Mutating a minibinder against a Mytilus fibrinogen C-terminal domain

The surface we are looking at today is an exposed β-strand, with a helix toward one end and aromatic-rich loops toward the other. It belongs to a fibrinogen C-terminal domain-containing protein from Mytilus, and it was covered by a 70-residue minibinder. All the structures and binding outcomes here were computed, not measured.

The target sequence: MPKSYALEKSDENQNQAESDSYEALEMQGNDYIHALTSQGRYELRIDLHDFDNNNVYAKYQHFYVGGESSNYKLNVYGYSGPAGDSLNYHNGLPFSTFDKDNDKSLVNCAELVNGAWWFNECLRSNLNGHYFTKTPPEVWRGISWGDWKGRNYSLSATEMMIRRL

The starting binder: EEDWEVISTNYVKDGILFSNSTNGPVIIPKTEEQRKKKEKYKELIEEMIEEYKKHGLKAALKIFEKIIKQ

The two are predicted to dock like this:
Amino acid sequence: MPKSYALEKSDENQNQAESDSYEALEMQGNDYIHALTSQGRYELRIDLHDFDNNNVYAKYQHFYVGGESSNYKLNVYGYSGPAGDSLNYHNGLPFSTFDKDNDKSLVNCAELVNGAWWFNECLRSNLNGHYFTKTPPEVWRGISWGDWKGRNYSLSATEMMIRRL
Amino acid sequence: EEDWEVISTNYVKDGILFSNSTNGPVIIPKTEEQRKKKEKYKELIEEMIEEYKKHGLKAALKIFEKIIKQ
Repeated sequence: MPKSYALEKSDENQNQAESDSYEALEMQGNDYIHALTSQGRYELRIDLHDFDNNNVYAKYQHFYVGGESSNYKLNVYGYSGPAGDSLNYHNGLPFSTFDKDNDKSLVNCAELVNGAWWFNECLRSNLNGHYFTKTPPEVWRGISWGDWKGRNYSLSATEMMIRRL
Repeated sequence: EEDWEVISTNYVKDGILFSNSTNGPVIIPKTEEQRKKKEKYKELIEEMIEEYKKHGLKAALKIFEKIIKQ
């Protein structure tokens, strides 16, 4: 686990070795989440903050992430909260990274928007996106939650939390 | 809330991303100026990483709260 700490994200021109390190970090986290969500019923809460001191949340009454054999397939339902549901578009999809394109698009969505997520064709959210303190140079390139701040905004803070029912 | 378990956080402070997850902390400055600003958190960052190694994500987040309050 020592090599997974304090990694620097780079912009879209980073080399393959850095991309491989980022992918390994994300997959280890999904193993842990799978272990927890397979042992009981879990709900999910996501808190989101913008740079203007506004905050919203999204909640899902059911949150489950499949094991490695399913490529960490996302299962959510029971949405509530003011953020808007930017996760349902990703429901039932496997997790994709730069090196592991499991999305429904002909292009690698993770490569296109600099992230790792349960990509479809491609996204409505991506909390693992490249961060910005200003408007991203291209749409969907930031830490995004589309139904709240749109595709051209990178959030200032996010928190994902789970709770056993 | 006391019964929620955090599995991931992102927080931008001084232009630096502080990302904490079940895989540990990741601290990302983009510019040389931000790398210099990261130095003011050096001891807290080192403590946060050490707490993660010894006691996991929850312990690291307690140290991260000190960074937020700077």

At the outset, the binder's first strand, from E5 to V12, paired through backbone hydrogen bonds with the target strand running from S156 to I162. Just before it, binder W4 lay against the neighbouring target sheet. Each candidate was made from the current lead and compared with it, beginning with this design.

1. The first candidate changed S to I at position 8, and it was predicted to bind worse. Binder S8, in the first strand, had rested against target M160 and hydrogen-bonded with it backbone to backbone. With isoleucine, the complex could not be modelled reliably. A branched side chain may have crowded the pairing. We kept the starting design.

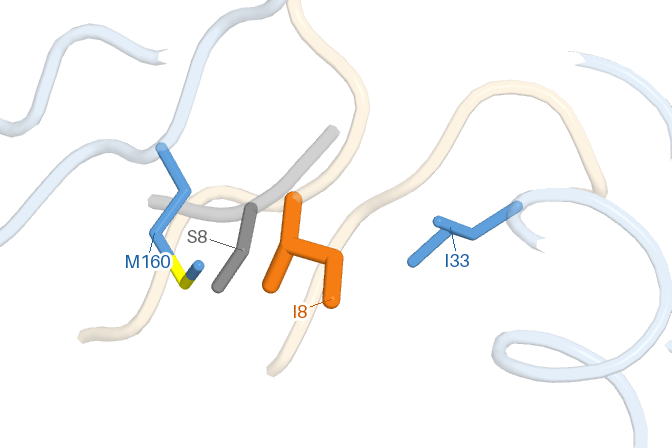
S to I at position 8 near target I33 and M160, with the old side chain gray, the new one orange and target residues blue. Only one of the repeated predictions is pictured each time, with dashes for its possible hydrogen bonds; the text follows the consensus of the predictions, so the two can differ.

2. Next came T to Q at position 9 and P to E at position 25. The predicted effect was negative. In the first strand, Q9 kept threonine's contact with target E159 and added a hydrogen bond. In the third, E25 only grazed the target, including E26, where like charges could repel. The binder moved, and its W4 and V6 lost contact with target K59 and M161, respectively. Neither mutation could be blamed individually, and both were dropped.

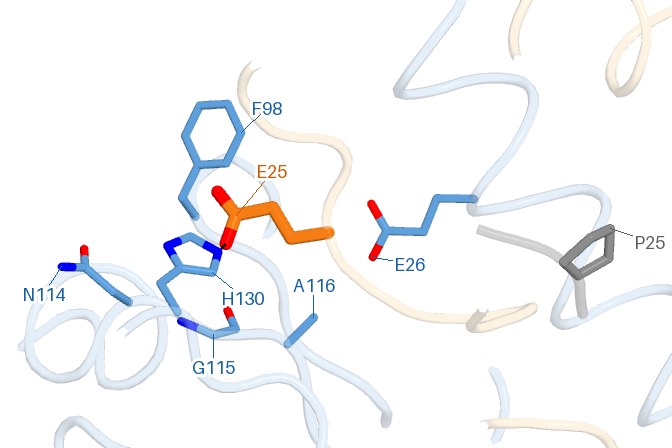
P to E at position 25 near target E26, F98, A116 and H130, with the old binder laid onto the new pose.

3. With P to I at position 25 alone, predicted binding was improved. The proline had skimmed target A6, and the isoleucine just brushed target L7 and E23 to L25. The clearer change was elsewhere: as the binder resettled, its V12, L17 and I28 gathered against target F132, while V12, G15 and L17 let go of target Y131. Removing proline restores a backbone NH, which may have suited the third strand and allowed this hydrophobic cluster. This became the current lead.

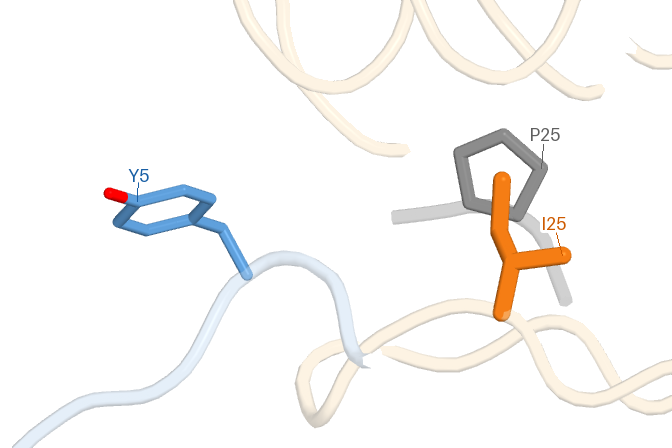
P to I at position 25, shown with target Y5.

4. Changing V to L at position 6 was predicted to be strongly deleterious. Binder V6 had leaned on target M161 from the paired strand, and the mutant gave no trustworthy bound structure. Leucine is longer and less inclined to form strands, and either property might have mattered. Valine stayed.

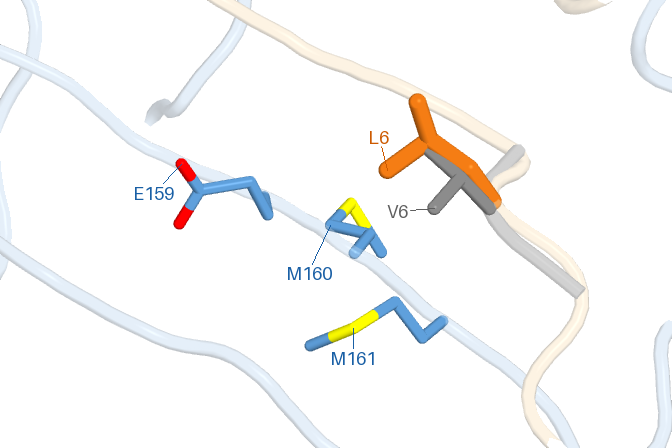
V to L at position 6 beside target E159, M160 and M161.

5. This candidate combined N to Q at position 23 with I to V at position 25, and was predicted to bind much worse. In a binder loop, N23 had hydrogen-bonded to the backbone of target G29. The longer glutamine touched target L25, Q28 and G29 but lacked that bond. V25 gained contact with target A6 and a backbone bond to target L7. The lost loop bond was a plausible cause, though the pair was not separated. We kept neither.

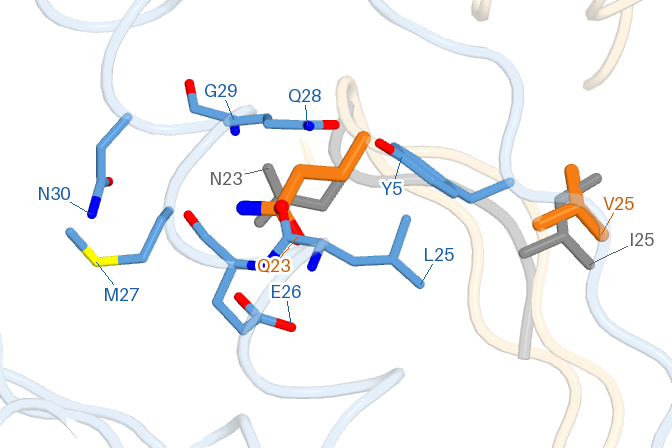
N to Q at position 23 and I to V at position 25, with target Y5 and L25 through N30.

6. For Y to T at position 11, the predicted effect was strongly negative. The binder's tyrosine had covered target A157, which the short threonine hardly reached. The binder slid, and neighbouring V12 lost target F51, F132 and its backbone bond to S156. The large ring probably helped hold this end of the strand down, and it was retained.

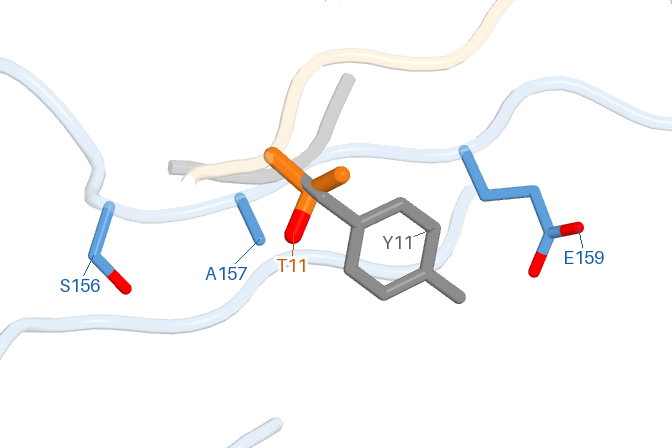
Y to T at position 11 opposite target S156, A157 and E159.

7. We then had E to W at position 1 with N to L at position 23, and predicted binding was reduced. At the binder's tip, a faint contact with target R163 gave way to tryptophan lying against D47 and M161. L23 touched target L25, Q28 and G29, but its side chain cannot form hydrogen bonds. The binder also moved, loosening contacts with target Y32 and I143. The missing G29 bond was again a suspect, without being isolated, and the lead stood.

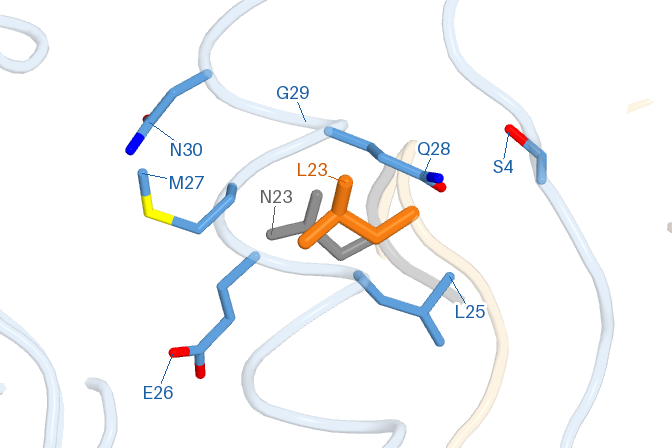
N to L at position 23 near target S4 and L25 through N30.

8. W to Y at position 4, together with G to P at position 24, was predicted to bind far worse. Binder W4 had spread across target E43, L44, R45, K59, M161, I162 and R163, whereas G24 merely brushed target L25. No dependable complex emerged. Tyrosine offers less surface to those long side chains, and proline could have strained the start of the third strand. Either might have been responsible, and both were discarded.

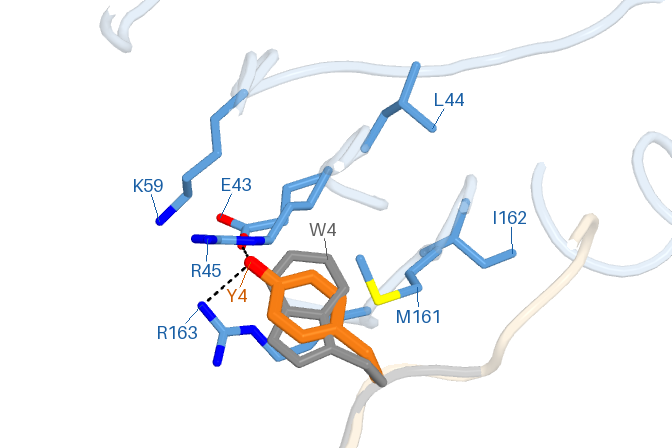
W to Y at position 4 among target E43, L44, R45, K59 and M161 through R163.

9. Y to N at position 52 was predicted to be highly deleterious. Neither residue at this site in the binder's helix made lasting contact with the target, so the contacts did not explain the result. The binder did move, and perhaps the tyrosine had supported its own fold. The lead was unchanged.

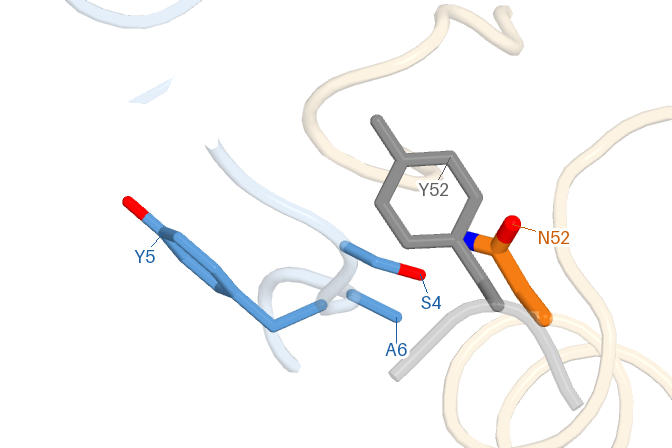
Y to N at position 52, shown with target S4, Y5 and A6.

10. With V to L at position 12 and R to P at position 35, predicted binding was sharply reduced. Binder V12 had nestled against target F51, F132 and S156, while R35, in the helix, had no regular partner on the target. The mutant could not be placed with any certainty. Leucine might have overfilled the site, or proline disturbed the helix. We carried neither forward.

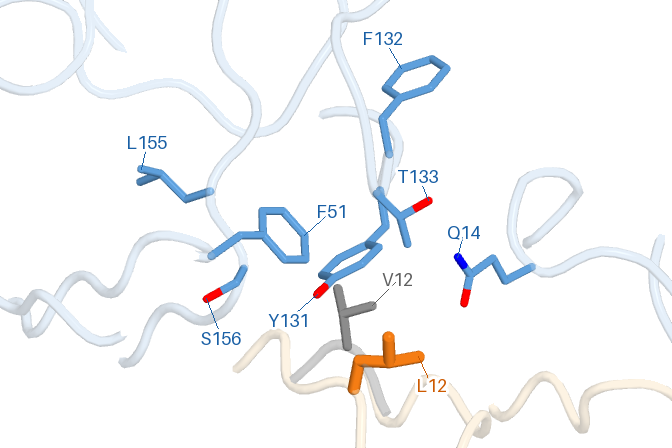
V to L at position 12 among target F51, Y131, F132, L155 and S156.

11. I to V at position 7 was predicted to be neutral. Binder I7 had touched target I33, M160 and I162. The shorter valine lost I33 but kept the others, along with the backbone bond to M160. Contacts gained as the binder adjusted, including a salt bridge from its R35 to target D11, may have compensated. Isoleucine remained in the lead.

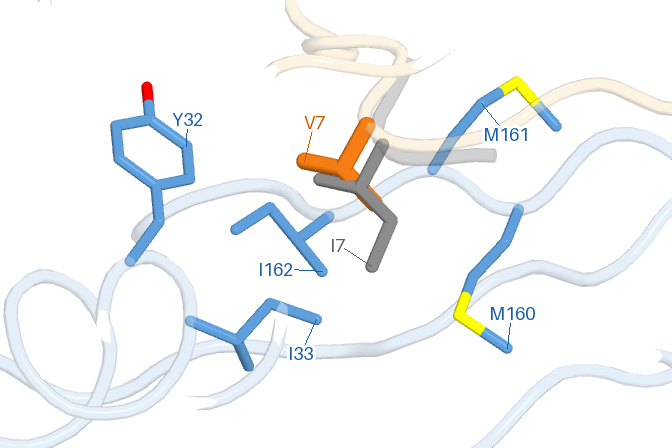
I to V at position 7 near target Y32, I33 and M160 through I162.

12. The candidate with V to F at position 12 was predicted to bind much worse. The ring lay against target Y131 and T133, abandoning valine's contacts with F51 and F132 and the backbone bond to S156. Binder L17 and I28 also came away from F132. This single mutation suggested that the site had little room for bulk, and valine was kept.

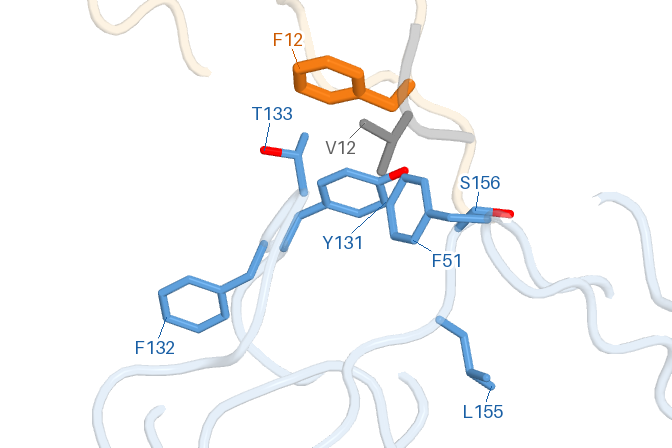
V to F at position 12 with target F51, Y131, F132, T133 and S156.

13. S to I at position 8 came up again, now in the lead carrying I25. The predicted effect was strongly negative. Serine had held the same contact and backbone pairing with target M160, and again isoleucine left no credible bound arrangement. Crowding remained a reasonable inference in both backgrounds, and serine stayed.

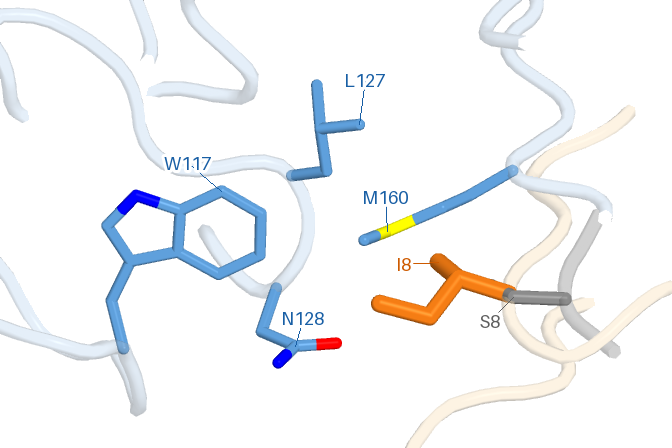
S to I at position 8 near target W117, L127, N128 and M160.

14. After R to K at position 35, predicted binding was essentially unchanged. Neither side chain on the binder's helix engaged the target consistently. Both are long and positively charged, which probably made them interchangeable. The lead kept its arginine.

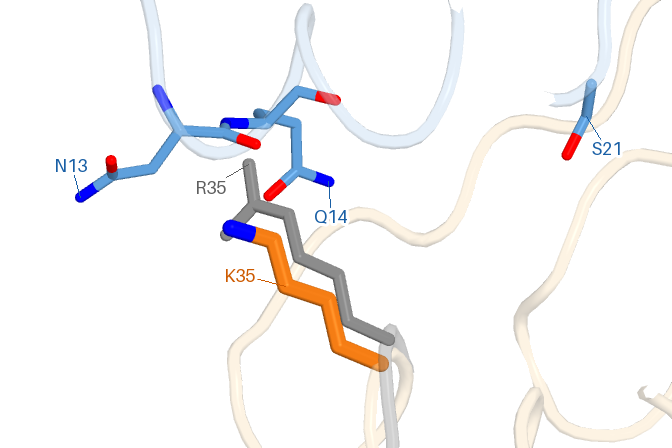
R to K at position 35, shown with target N13, Q14 and S21.

15. R to Q at position 35 was predicted to be deleterious. Glutamine made only a glancing contact with target D11, and the binder repositioned. Direct contacts explained little. Since lysine had been tolerated, a positive charge may have helped near the target's acidic N-terminal stretch. Arginine stayed.

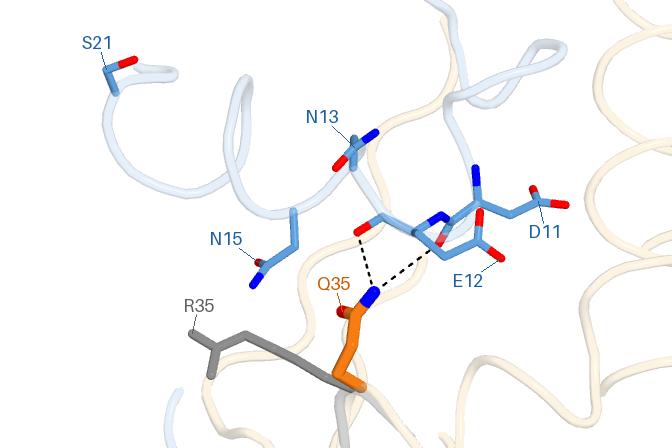
R to Q at position 35 near target D11, E12, N13, N15 and S21.

16. With K to S at position 30, the candidate was predicted to bind far worse. From a binder loop, K30 had lain against target F132, and without it the bound structure was too uncertain to interpret. Serine has neither the long carbon chain to cover that ring nor the positive charge, and either loss could have counted. We retained lysine.

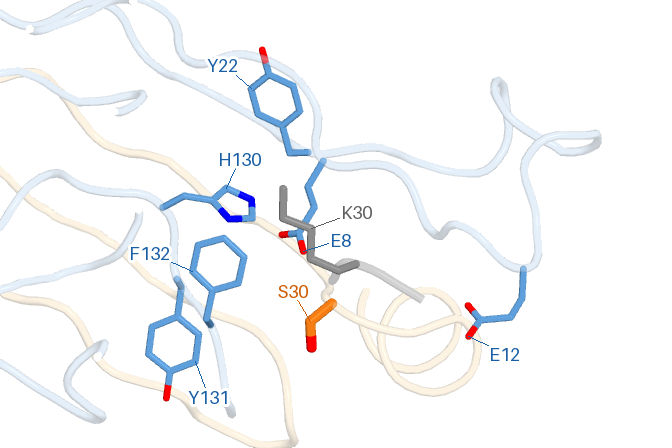
K to S at position 30 with target E8, E12, Y22, H130, Y131 and F132.

17. For K to F at position 53, the predicted effect was negligible. This helix position had no persistent target contact with either residue, so the ring apparently found nothing to bind. Binder V26 picked up target A6, without evident benefit, and the mutation was not adopted.

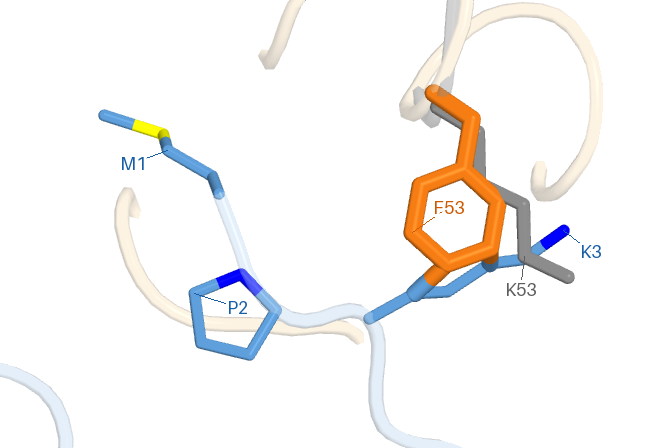
K to F at position 53 with target M1, P2 and K3, the old binder laid onto the new pose.

18. I to L at position 7, paired with I to T at position 28, was predicted to bind better. Binder L7 still touched target I33 and I162 and kept the backbone bond to M160, though it and S8 no longer pressed against that methionine. In the third strand, T28 preserved the contact with target F132. The binder moved, and its I25 gained both contact and a backbone bond with target Y22. That new attachment may explain the gain, but neither mutation could be credited alone. Both were kept.

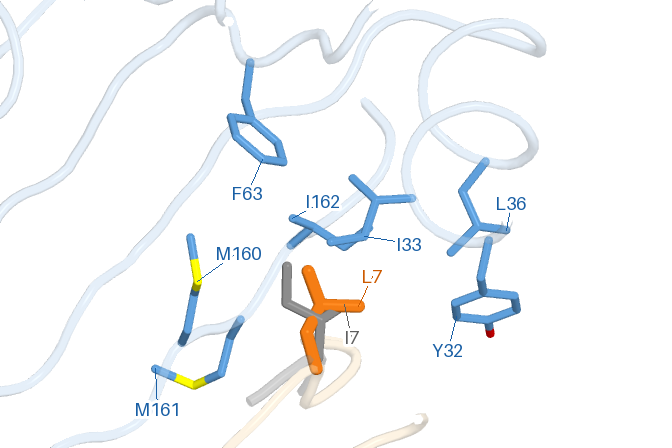
I to L at position 7 among target Y32, I33, L36, F63, M160 and I162.

That candidate was the best overall, differing from the start by L7, I25 and T28. It was predicted to bind much better than the starting design, with a confidently modelled interface.

The final binder: EEDWEVLSTNYVKDGILFSNSTNGIVITPKTEEQRKKKEKYKELIEEMIEEYKKHGLKAALKIFEKIIKQ

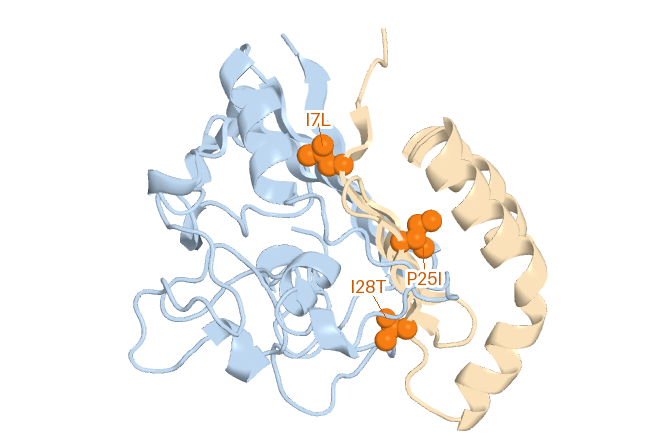
The final complex, with the target pale blue, the binder pale orange and the side chains changed from the start as orange spheres.

So what did this target want? The predictions favored a binder strand paired with target S156 to I162, with closely fitted side chains: valine at 6, an aliphatic residue at 7, small serine at 8, a large ring at 11, and compact valine at 12 against target F51 and F132. Binder L17, T28 and K30 completed the cover over F132, and isoleucine at 25, favored over proline, ended up against target Y22. W4 across the target sheet and N23 bonding to target G29 also looked worth preserving, although both were only changed alongside other mutations.

The predictions argued against longer or bulkier residues at binder positions 6, 8 and 12, and against short polar replacements for Y11 and K30. Even without steady target contacts, they favored keeping tyrosine at 52 and a positive charge at 35.